Researcher: The target is a heat shock protein from Puniceibacterium sp. IMCC21224.

Target sequence: MWRALFLCSLMLSACAADETVFSYGAGERTWELQAVNGAPFPAKVALMFPRPGRIEGQGPCNRFSAAQRVPYPWFEAGPLIVTRLSCPDQQAEAQFLDLLSRMELARVDGDRLILSVWDGDELVFILRPDD

Starting minibinder: QYYIYKVRADGKNYILYASRELDPKDTRYARAILEDEDGVTYPAKAKLKPDGKTIDIEYLKDGVIHAKDFEIV

The two are predicted to dock like this:
């Protein structure tokens, strides 16, 4: 009797765990892009993880979204869905979206979110201060 | 969601959590996580060698990529 109840509880717990960056400190927070490869980025970019498995964000021109289903510390943006507005910073936006689509690793370090490739580019975001 | 391999190198035991089952015929590295004896985890890439007993693991520790062979135990 006791062991049967214990096993049922364990099976239910195992089915509920989120392993994505959402559950490792990034979830339900707004991350502002500060640097690309250590250099300040010349446009406003916000990145969010509104729920497990999802990316949402705001570039200088457009909103974007994608799936993100690989487990932390790995990162992978699925195909990006992007609105189709033009603005003066559209070239910087395209650069950012291209970089985001190639990121392979995530690290959440206090108020910093670092996205990187295995051996290359790095995006550093900072937690948006409260209004 | 992970395939687990108990592996050994340099007199130490590790746990490798691979994103897919490793196949000695597959020349591609799989995404993985390497856990040391202290429970510290590192992002890793893993490939099972043709001998079916040795895993070639690259792992990121303190900003440095390490590469070596681990024996399945």
């Amino acid at each position: 009797m006791w062991r049967a109840l214990f096993l049922c509880s364990l099976m239910l717990s195992a089915c509920a765990a989120d392993e994505t960056v959402f559950s490792y400190g990034a979830g339900e927070r707004t991350w502002e892009l500060q640097a690309v490869n250590g250099a300040p980025f010349p446009a406003k970019v916000a990145l969010m993880f509104p729920r497990p498995g999802r990316i949402e964000g705001q570039g200088p021109c457009n909103r974007f979204s994608a799936a993100q289903r690989v487990p932390y510390p790995w990162f992978e943006a699925g195909p990006l869905i992007v609105t189709r507005l033009s603005c003066p910073d559209q070239q910087a936006e395209a650069q950012f979206l291209d970089l985001l689509s190639r990121m392979e690793l995530a690290r959440v370090d206090g108020d910093r979110l670092i996205l990187s490739v295995w051996d290359g580019d790095e995006l550093v975001f900072i937690l948006r201060p409260d209004d | 969601q992970y395939y687990i391999y108990k592996v050994r190198a340099d007199g130490k035991n590790y746990i490798l959590y691979a994103s897919r089952e490793l196949d000695p015929k597959d020349t591609r590295y799989a995404r993985a996580i390497l856990e040391d004896e202290d429970g510290v985890t590192y992002p890793a890439k893993a490939k099972l060698k043709p001998d079916g007993k040795t895993i070639d693991i690259e792992y990121l520790k303190d900003g440095v990529i390490h590469a070596k062979d681990f024996e399945i135990v």

Modeller: Every structure and every edit's effect here is inferred from computed predictions, not measured.

Researcher: What do Pro43Arg and Glu58Asp do to the starting binder?

Modeller: Predicted affinity falls sharply, so the start remains the incumbent. Pro43, on binder strand 4, rests against target Pro73 and Leu105, while Glu58, on strand 5, only grazes target Trp118. The mutant has no reliable pose, but a long, charged arginine probably suits that nonpolar patch poorly.

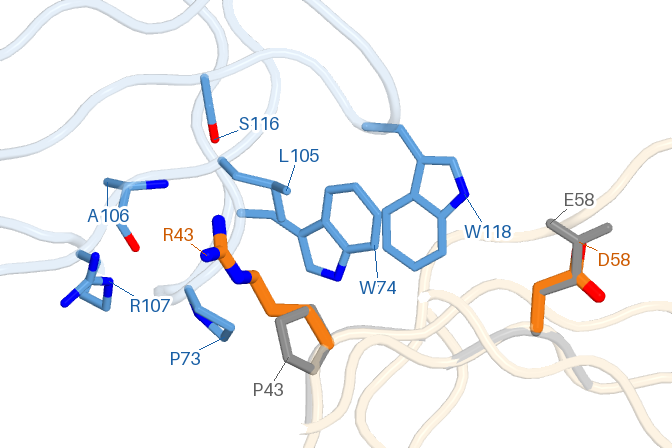
Pro43Arg and Glu58Asp near target Pro73, Leu105 and Trp118, with old side chains gray, new ones orange and target residues blue. Here and below, any dashes link polar atoms that lie close in one sampled model; only those that persist from model to model count as bonds in the text.

Researcher: What about Lys45Met with Tyr59Phe?

Modeller: The modelled interface deteriorates, and both edits are dropped. Lys45, on strand 4, lies against target Trp74 and Trp118; binder Tyr59 hardly reaches the latter. The mutant's placement is uncertain. Lysine can offer aromatic rings both a hydrocarbon stem and a positive charge, and methionine's lack of charge may matter.

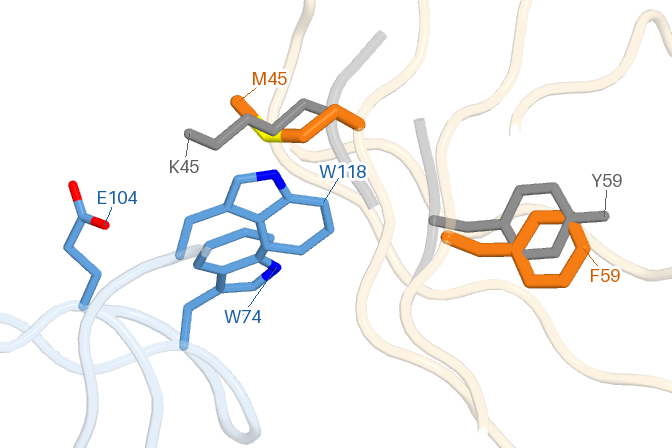
Lys45Met and Tyr59Phe with target Trp74 and Trp118.

Researcher: And Ala32Gly with Leu60Lys?

Modeller: Predicted affinity rises, making this the incumbent. Binder position 32, on strand 3, keeps its backbone hydrogen bond to target Trp74. On strand 5, Lys60 preserves leucine's packing against target Trp118 and adds a hydrogen bond to its backbone, which leucine's side chain cannot make. That plausibly helps, though binder Lys25 also gains a salt bridge to target Glu104, and binder Pro43 now meets Trp118.

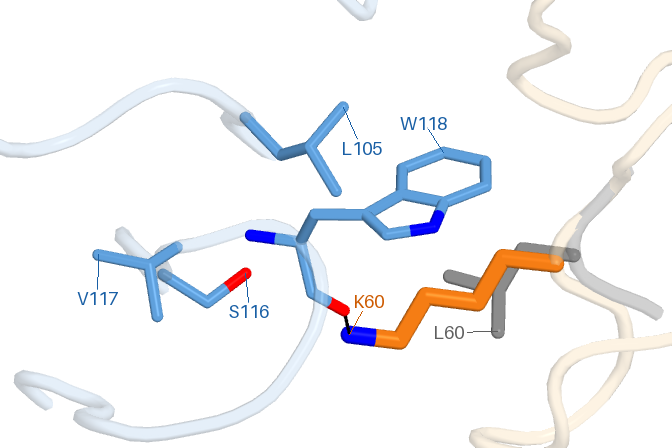
Leu60Lys with target Leu105, Val117 and Trp118.

Researcher: How do Arg31Tyr and Lys45Asn fare?

Modeller: They are expected to reduce affinity greatly, so the incumbent stays. In the starting design, binder Arg31 leans on target Trp74 and pairs with target Glu76. Tyrosine cannot form that salt bridge, and asparagine may be too short to span both tryptophans as Lys45 does. No dependable pose emerges to check either idea.

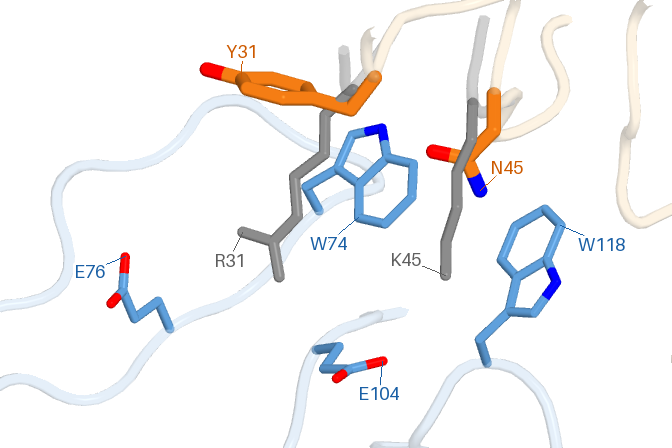
Arg31Tyr and Lys45Asn beside target Trp74, Glu76 and Trp118.

Researcher: Suppose strand 4 takes Pro43Ile and Lys45Ile.

Modeller: The modelled interface deteriorates badly, and neither is kept. Ile45 still touches both target tryptophans, but where Pro43 meets target Pro73, Trp74, Leu105 and Trp118, Ile43 reaches only Trp118. The binder shifts, losing its Lys25 salt bridge and the hydrogen bonds from Gly32 and Lys60. Branched side chains may prevent close seating here.

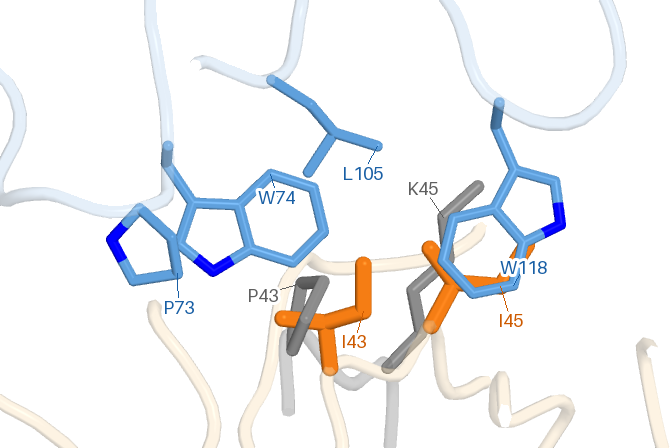
Pro43Ile and Lys45Ile with target Pro73, Trp74, Leu105 and Trp118.

Researcher: What happens with Ala44Lys, Glu58Thr and Tyr59Met?

Modeller: Predicted affinity falls steeply, leaving the incumbent in place. All three original residues merely brush target Trp118, with Ala44 also skimming target Trp74. The mutant cannot be placed with confidence, and those faint contacts don't explain the loss.

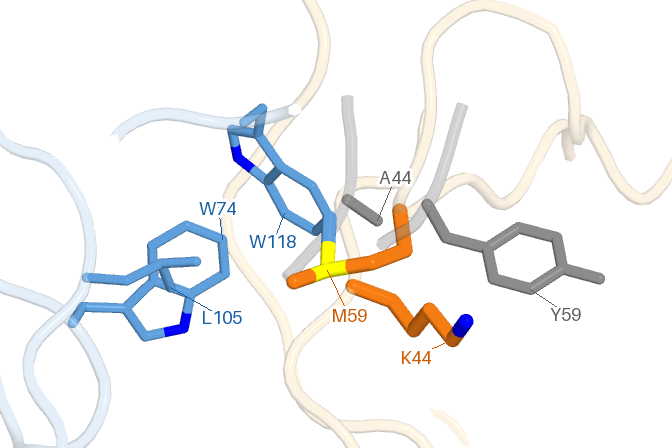
Tyr59Met and Ala44Lys near target Trp74, Leu105 and Trp118.

Researcher: And Tyr2Trp with Glu35Phe?

Modeller: The modelled interface improves, and both carry forward. In a binder loop, Tyr2 scarcely reaches target Glu19 and Pro71, whereas Trp2 settles against Pro71 as the pose shifts. The broader ring probably covers proline better. Position 35, on strand 3, makes no lasting target contact either way, though its contribution can't be separated.

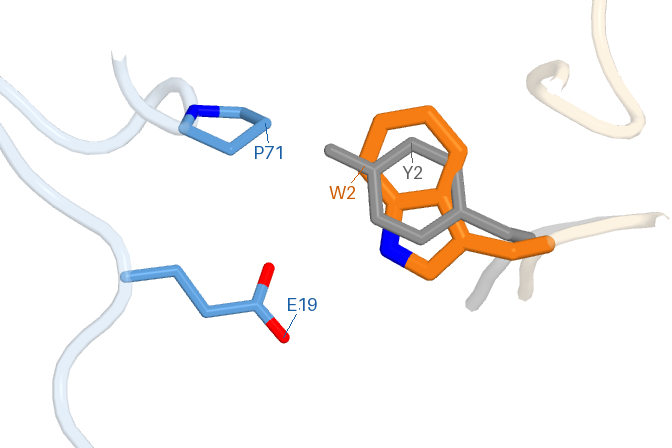
Tyr2Trp with target Glu19 and Pro71.

Researcher: What of Pro43Gln, Glu58Asp, Tyr59Glu and Ile65Leu together?

Modeller: This mutant is expected to reduce affinity severely and is set aside. It has no credible pose. Glutamine brings a longer, polar side chain to Pro43's nonpolar site, and leucine reshapes a strand 6 residue that lies against target Trp118 and Asp119. Either could hurt, as could the edits at peripheral positions 58 and 59.

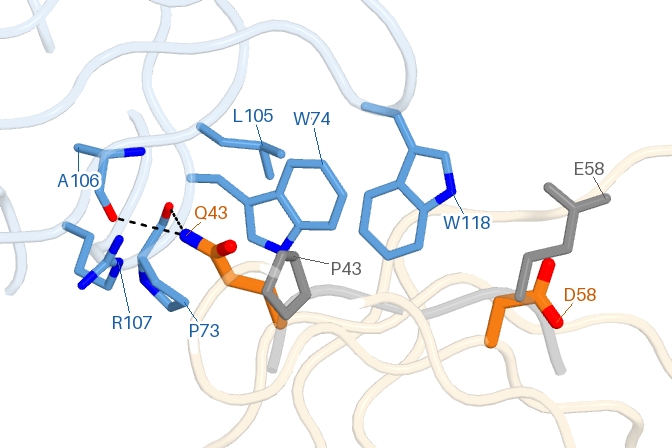
Pro43Gln and Glu58Asp near target Pro73, Trp74, Leu105 and Trp118.

Researcher: How about Lys25Leu, Arg31Lys and Lys45Met?

Modeller: Predicted affinity falls, so the incumbent holds. Binder Lys31 still meets target Trp74, and Met45 still meets both tryptophans. In the binder's loop, however, Leu25 loses lysine's packing and salt bridge with target Glu104. Removing charge at 25 or 45 could account for the decline.

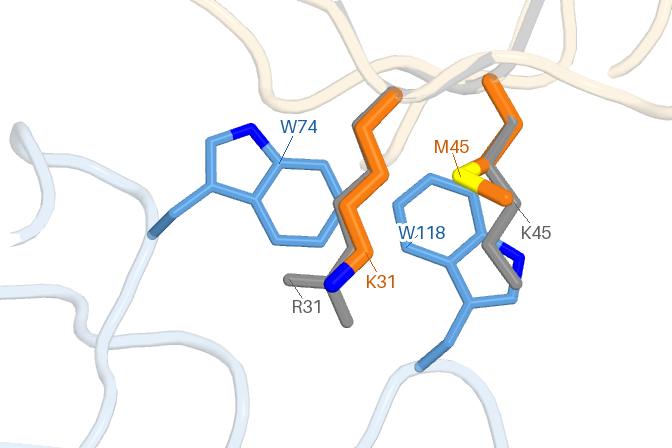
Lys45Met and Arg31Lys beside target Trp74 and Trp118.

Researcher: What follows from Tyr17Gln, Gly32Ala, Thr41Pro and Pro43Ala?

Modeller: Together they are expected to enhance affinity, and all enter the incumbent. On strand 4, Thr41 only skims target Tyr72, but Pro41 nestles against target Tyr24, Tyr72 and Pro73, a natural setting for its nonpolar ring. Ala43 retains only the Trp74 contact, Ala32 keeps the backbone hydrogen bond, and position 17 has no stable contact.

As the pose shifts, binder Ile33 gains target Pro71 and Trp74, while Lys25 loses Glu104. The added packing seems to outweigh the losses.

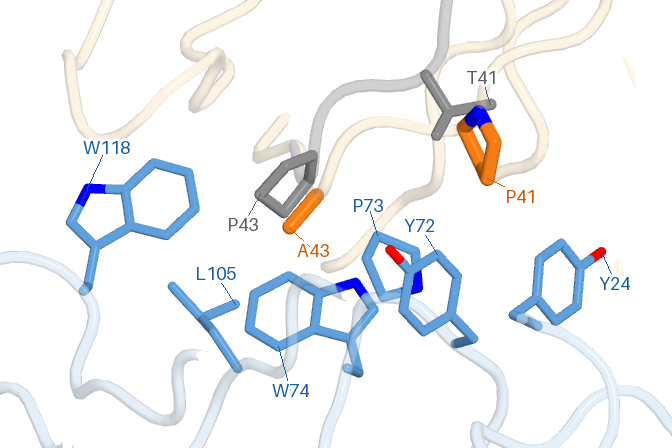
Pro43Ala and Thr41Pro with target Tyr24, Tyr72, Pro73 and Trp74.

Researcher: And Pro41Ile, Ala43Gln and Ala44Lys?

Modeller: The modelled interface deteriorates sharply, and none is retained. Without a trustworthy pose, I can only infer that isoleucine fits the target tyrosines less well than proline, or that longer side chains at binder 43 and 44 crowd target Trp74.

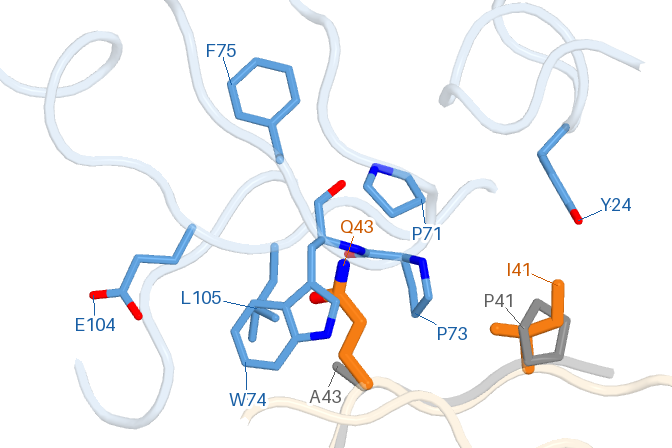
Ala43Gln and Pro41Ile near target Tyr24, Pro73 and Trp74.

Researcher: What do Glu58Tyr and Ile65Met do?

Modeller: Predicted affinity is essentially unchanged, so the incumbent stays. Tyr58 grazes target Trp118 just as glutamate does. Met65 keeps Trp118 but loses target Asp119, and binder Lys60 loses its packing on target Leu105 and its hydrogen bond to the target Val117 backbone. Those losses carry no evident net cost.

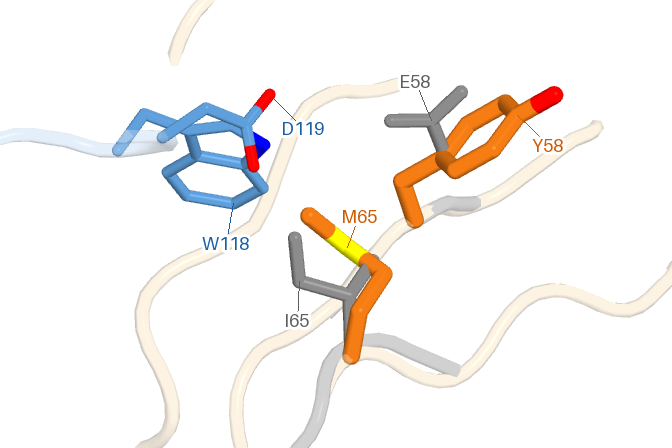
Ile65Met and Glu58Tyr with target Trp118 and Asp119.

Researcher: How does Ala43Arg with Lys45Arg compare?

Modeller: A large fall in predicted affinity rules it out. Binder Ala43 and Lys45 both lie against target Trp74, and the mutant finds no convincing pose. Arginine preserves the charge at 45, so bulk at either position is a plausible cause.

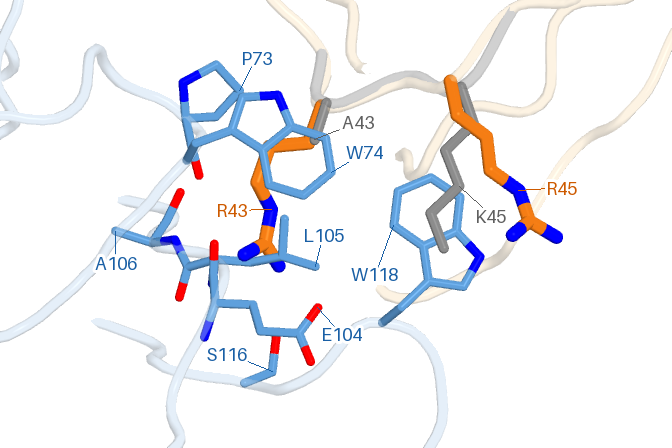
Ala43Arg and Lys45Arg near target Trp74, Leu105 and Trp118.

Researcher: Consider Ile33Val, Pro41His and Gly63Ala.

Modeller: Predicted affinity falls a long way, and the incumbent stands. Valine shortens a strand 3 residue covering target Pro71, Pro73 and Trp74, while histidine puts a larger, polar ring in Pro41's place. Binder loop residue Gly63 hardly meets target Arg107. Weakened packing is a reasonable guess, since the mutant's pose is unresolved.

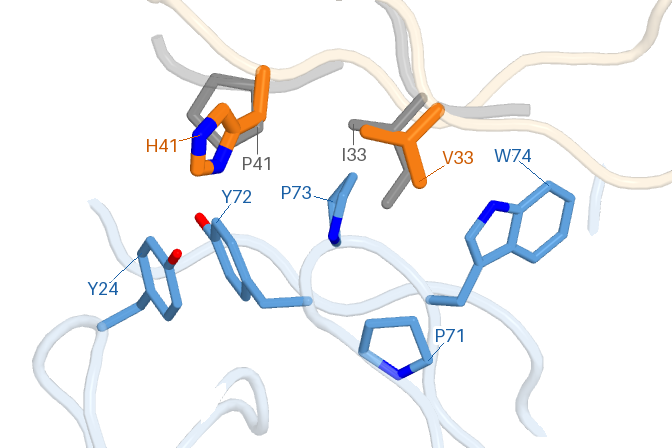
Pro41His and Ile33Val with target Tyr24, Pro71, Tyr72 and Pro73.

Researcher: What about Ala32Ile, Ile33Thr, Ala44Arg and Asp62Phe?

Modeller: They are expected to reduce affinity heavily and are discarded. No reliable pose emerges. Polar threonine may weaken Ile33's nonpolar packing, and isoleucine at 32 might disturb the backbone hydrogen bond to target Trp74. Binder Ala44 and Asp62 have only glancing contacts to lose.

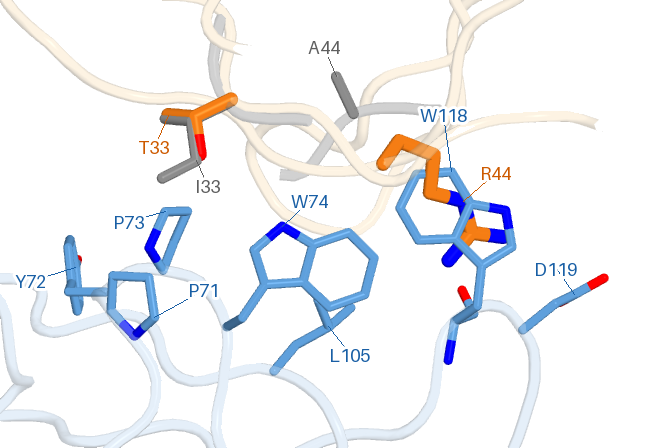
Ile33Thr and Ala44Arg near target Pro71, Pro73, Trp74 and Trp118.

Researcher: And Glu58Gln with Tyr59Ser?

Modeller: The modelled interface deteriorates, so neither is adopted. Both positions still just brush target Trp118. Nearby, binder Lys60 gains a salt bridge to target Asp119 but loses its hydrogen bonds to the Val117 and Trp118 backbone, and binder Ile33 loses target Trp74. These strand 5 residues may act indirectly by positioning Lys60.

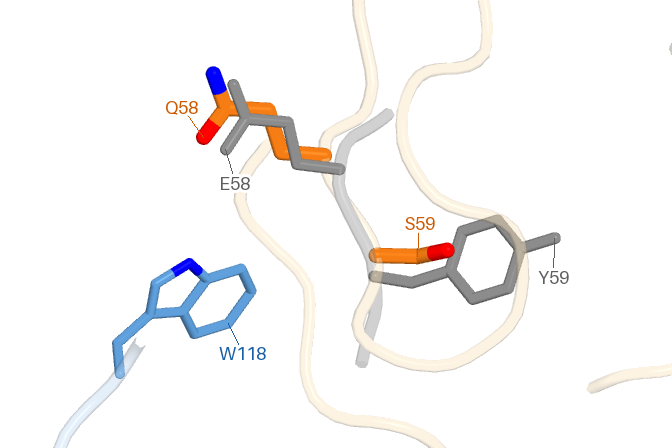
Glu58Gln and Tyr59Ser beside target Trp118.

Researcher: What comes of Lys45Met with Gly63Trp?

Modeller: Predicted affinity falls drastically, and the incumbent remains. The mutant's placement is unclear. Methionine again removes the charge beside the target tryptophans, while replacing glycine near target Arg107 with a bulky ring may strain the binder's loop.

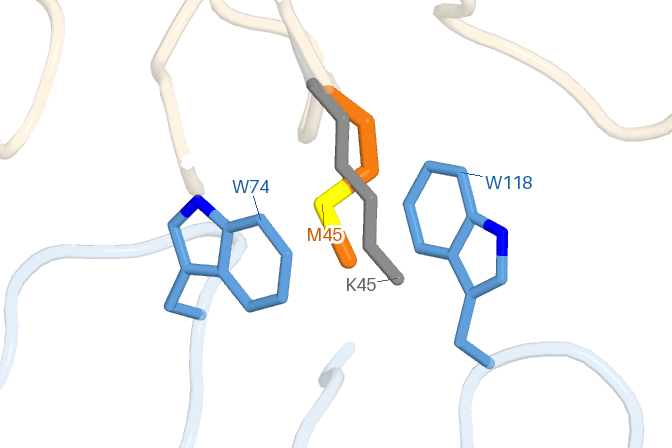
Lys45Met with target Trp74 and Trp118.

Researcher: How do Lys6Gln, Tyr29Arg and Pro50Lys fare?

Modeller: The modelled interface improves, and all three are kept. Binder position 6 is on strand 1, and the others are in loops. None holds a steady target contact before or after, so the contacts don't explain the gain.

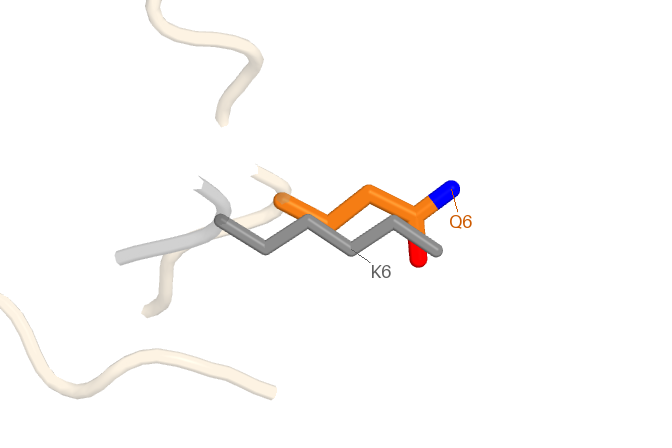
Lys6Gln, with no target residue close enough to be drawn.

Researcher: Which design is best overall?

Modeller: That last mutant, whose predicted affinity is far above the start's: QWYIYQVRADGKNYILQASRELDPKDTRRARAILFDEDGVPYAAKAKLKKDGKTIDIEYKKDGVIHAKDFEIV

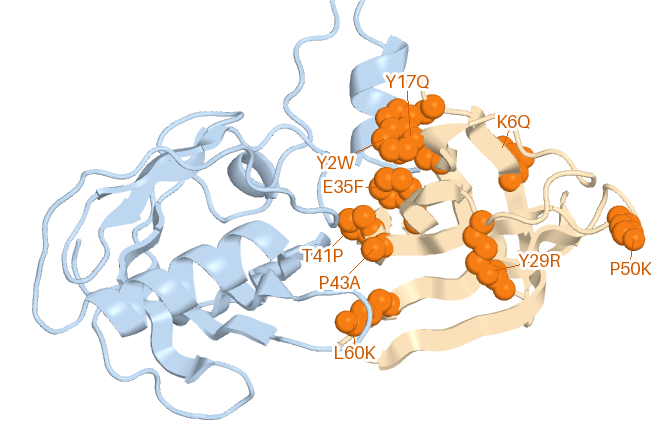
The final complex, with the target pale blue, the binder pale orange and side chains that differ from the start as orange spheres.

Researcher: What does this target want from a binder?

Modeller: The predictions favor close packing on two target patches, Pro71 to Trp74 and the area around Trp118. For the first, they favor nonpolar binder residues: Trp2 on Pro71, Ile33 on Pro71 and Pro73, and Pro41 on Tyr72. Target Trp74 takes a backbone hydrogen bond from a small residue at binder 32, plus packing from Arg31 and a compact alanine or proline at 43.

Binder Lys45 bridges the two tryptophans. At the second patch, binder Lys60 combines packing with hydrogen bonds to the target backbone, and a nonpolar residue at 65 covers Trp118. In the final model, binder Ile4, Ile15 and Gln17 also meet target Leu5.

The predictions disfavor larger residues at 43, replacing Lys45 or Pro41, shrinking Ile33, and changing Ala44 or Tyr59 despite their faint contacts. Because every mutant combines edits, each of these preferences remains an inference.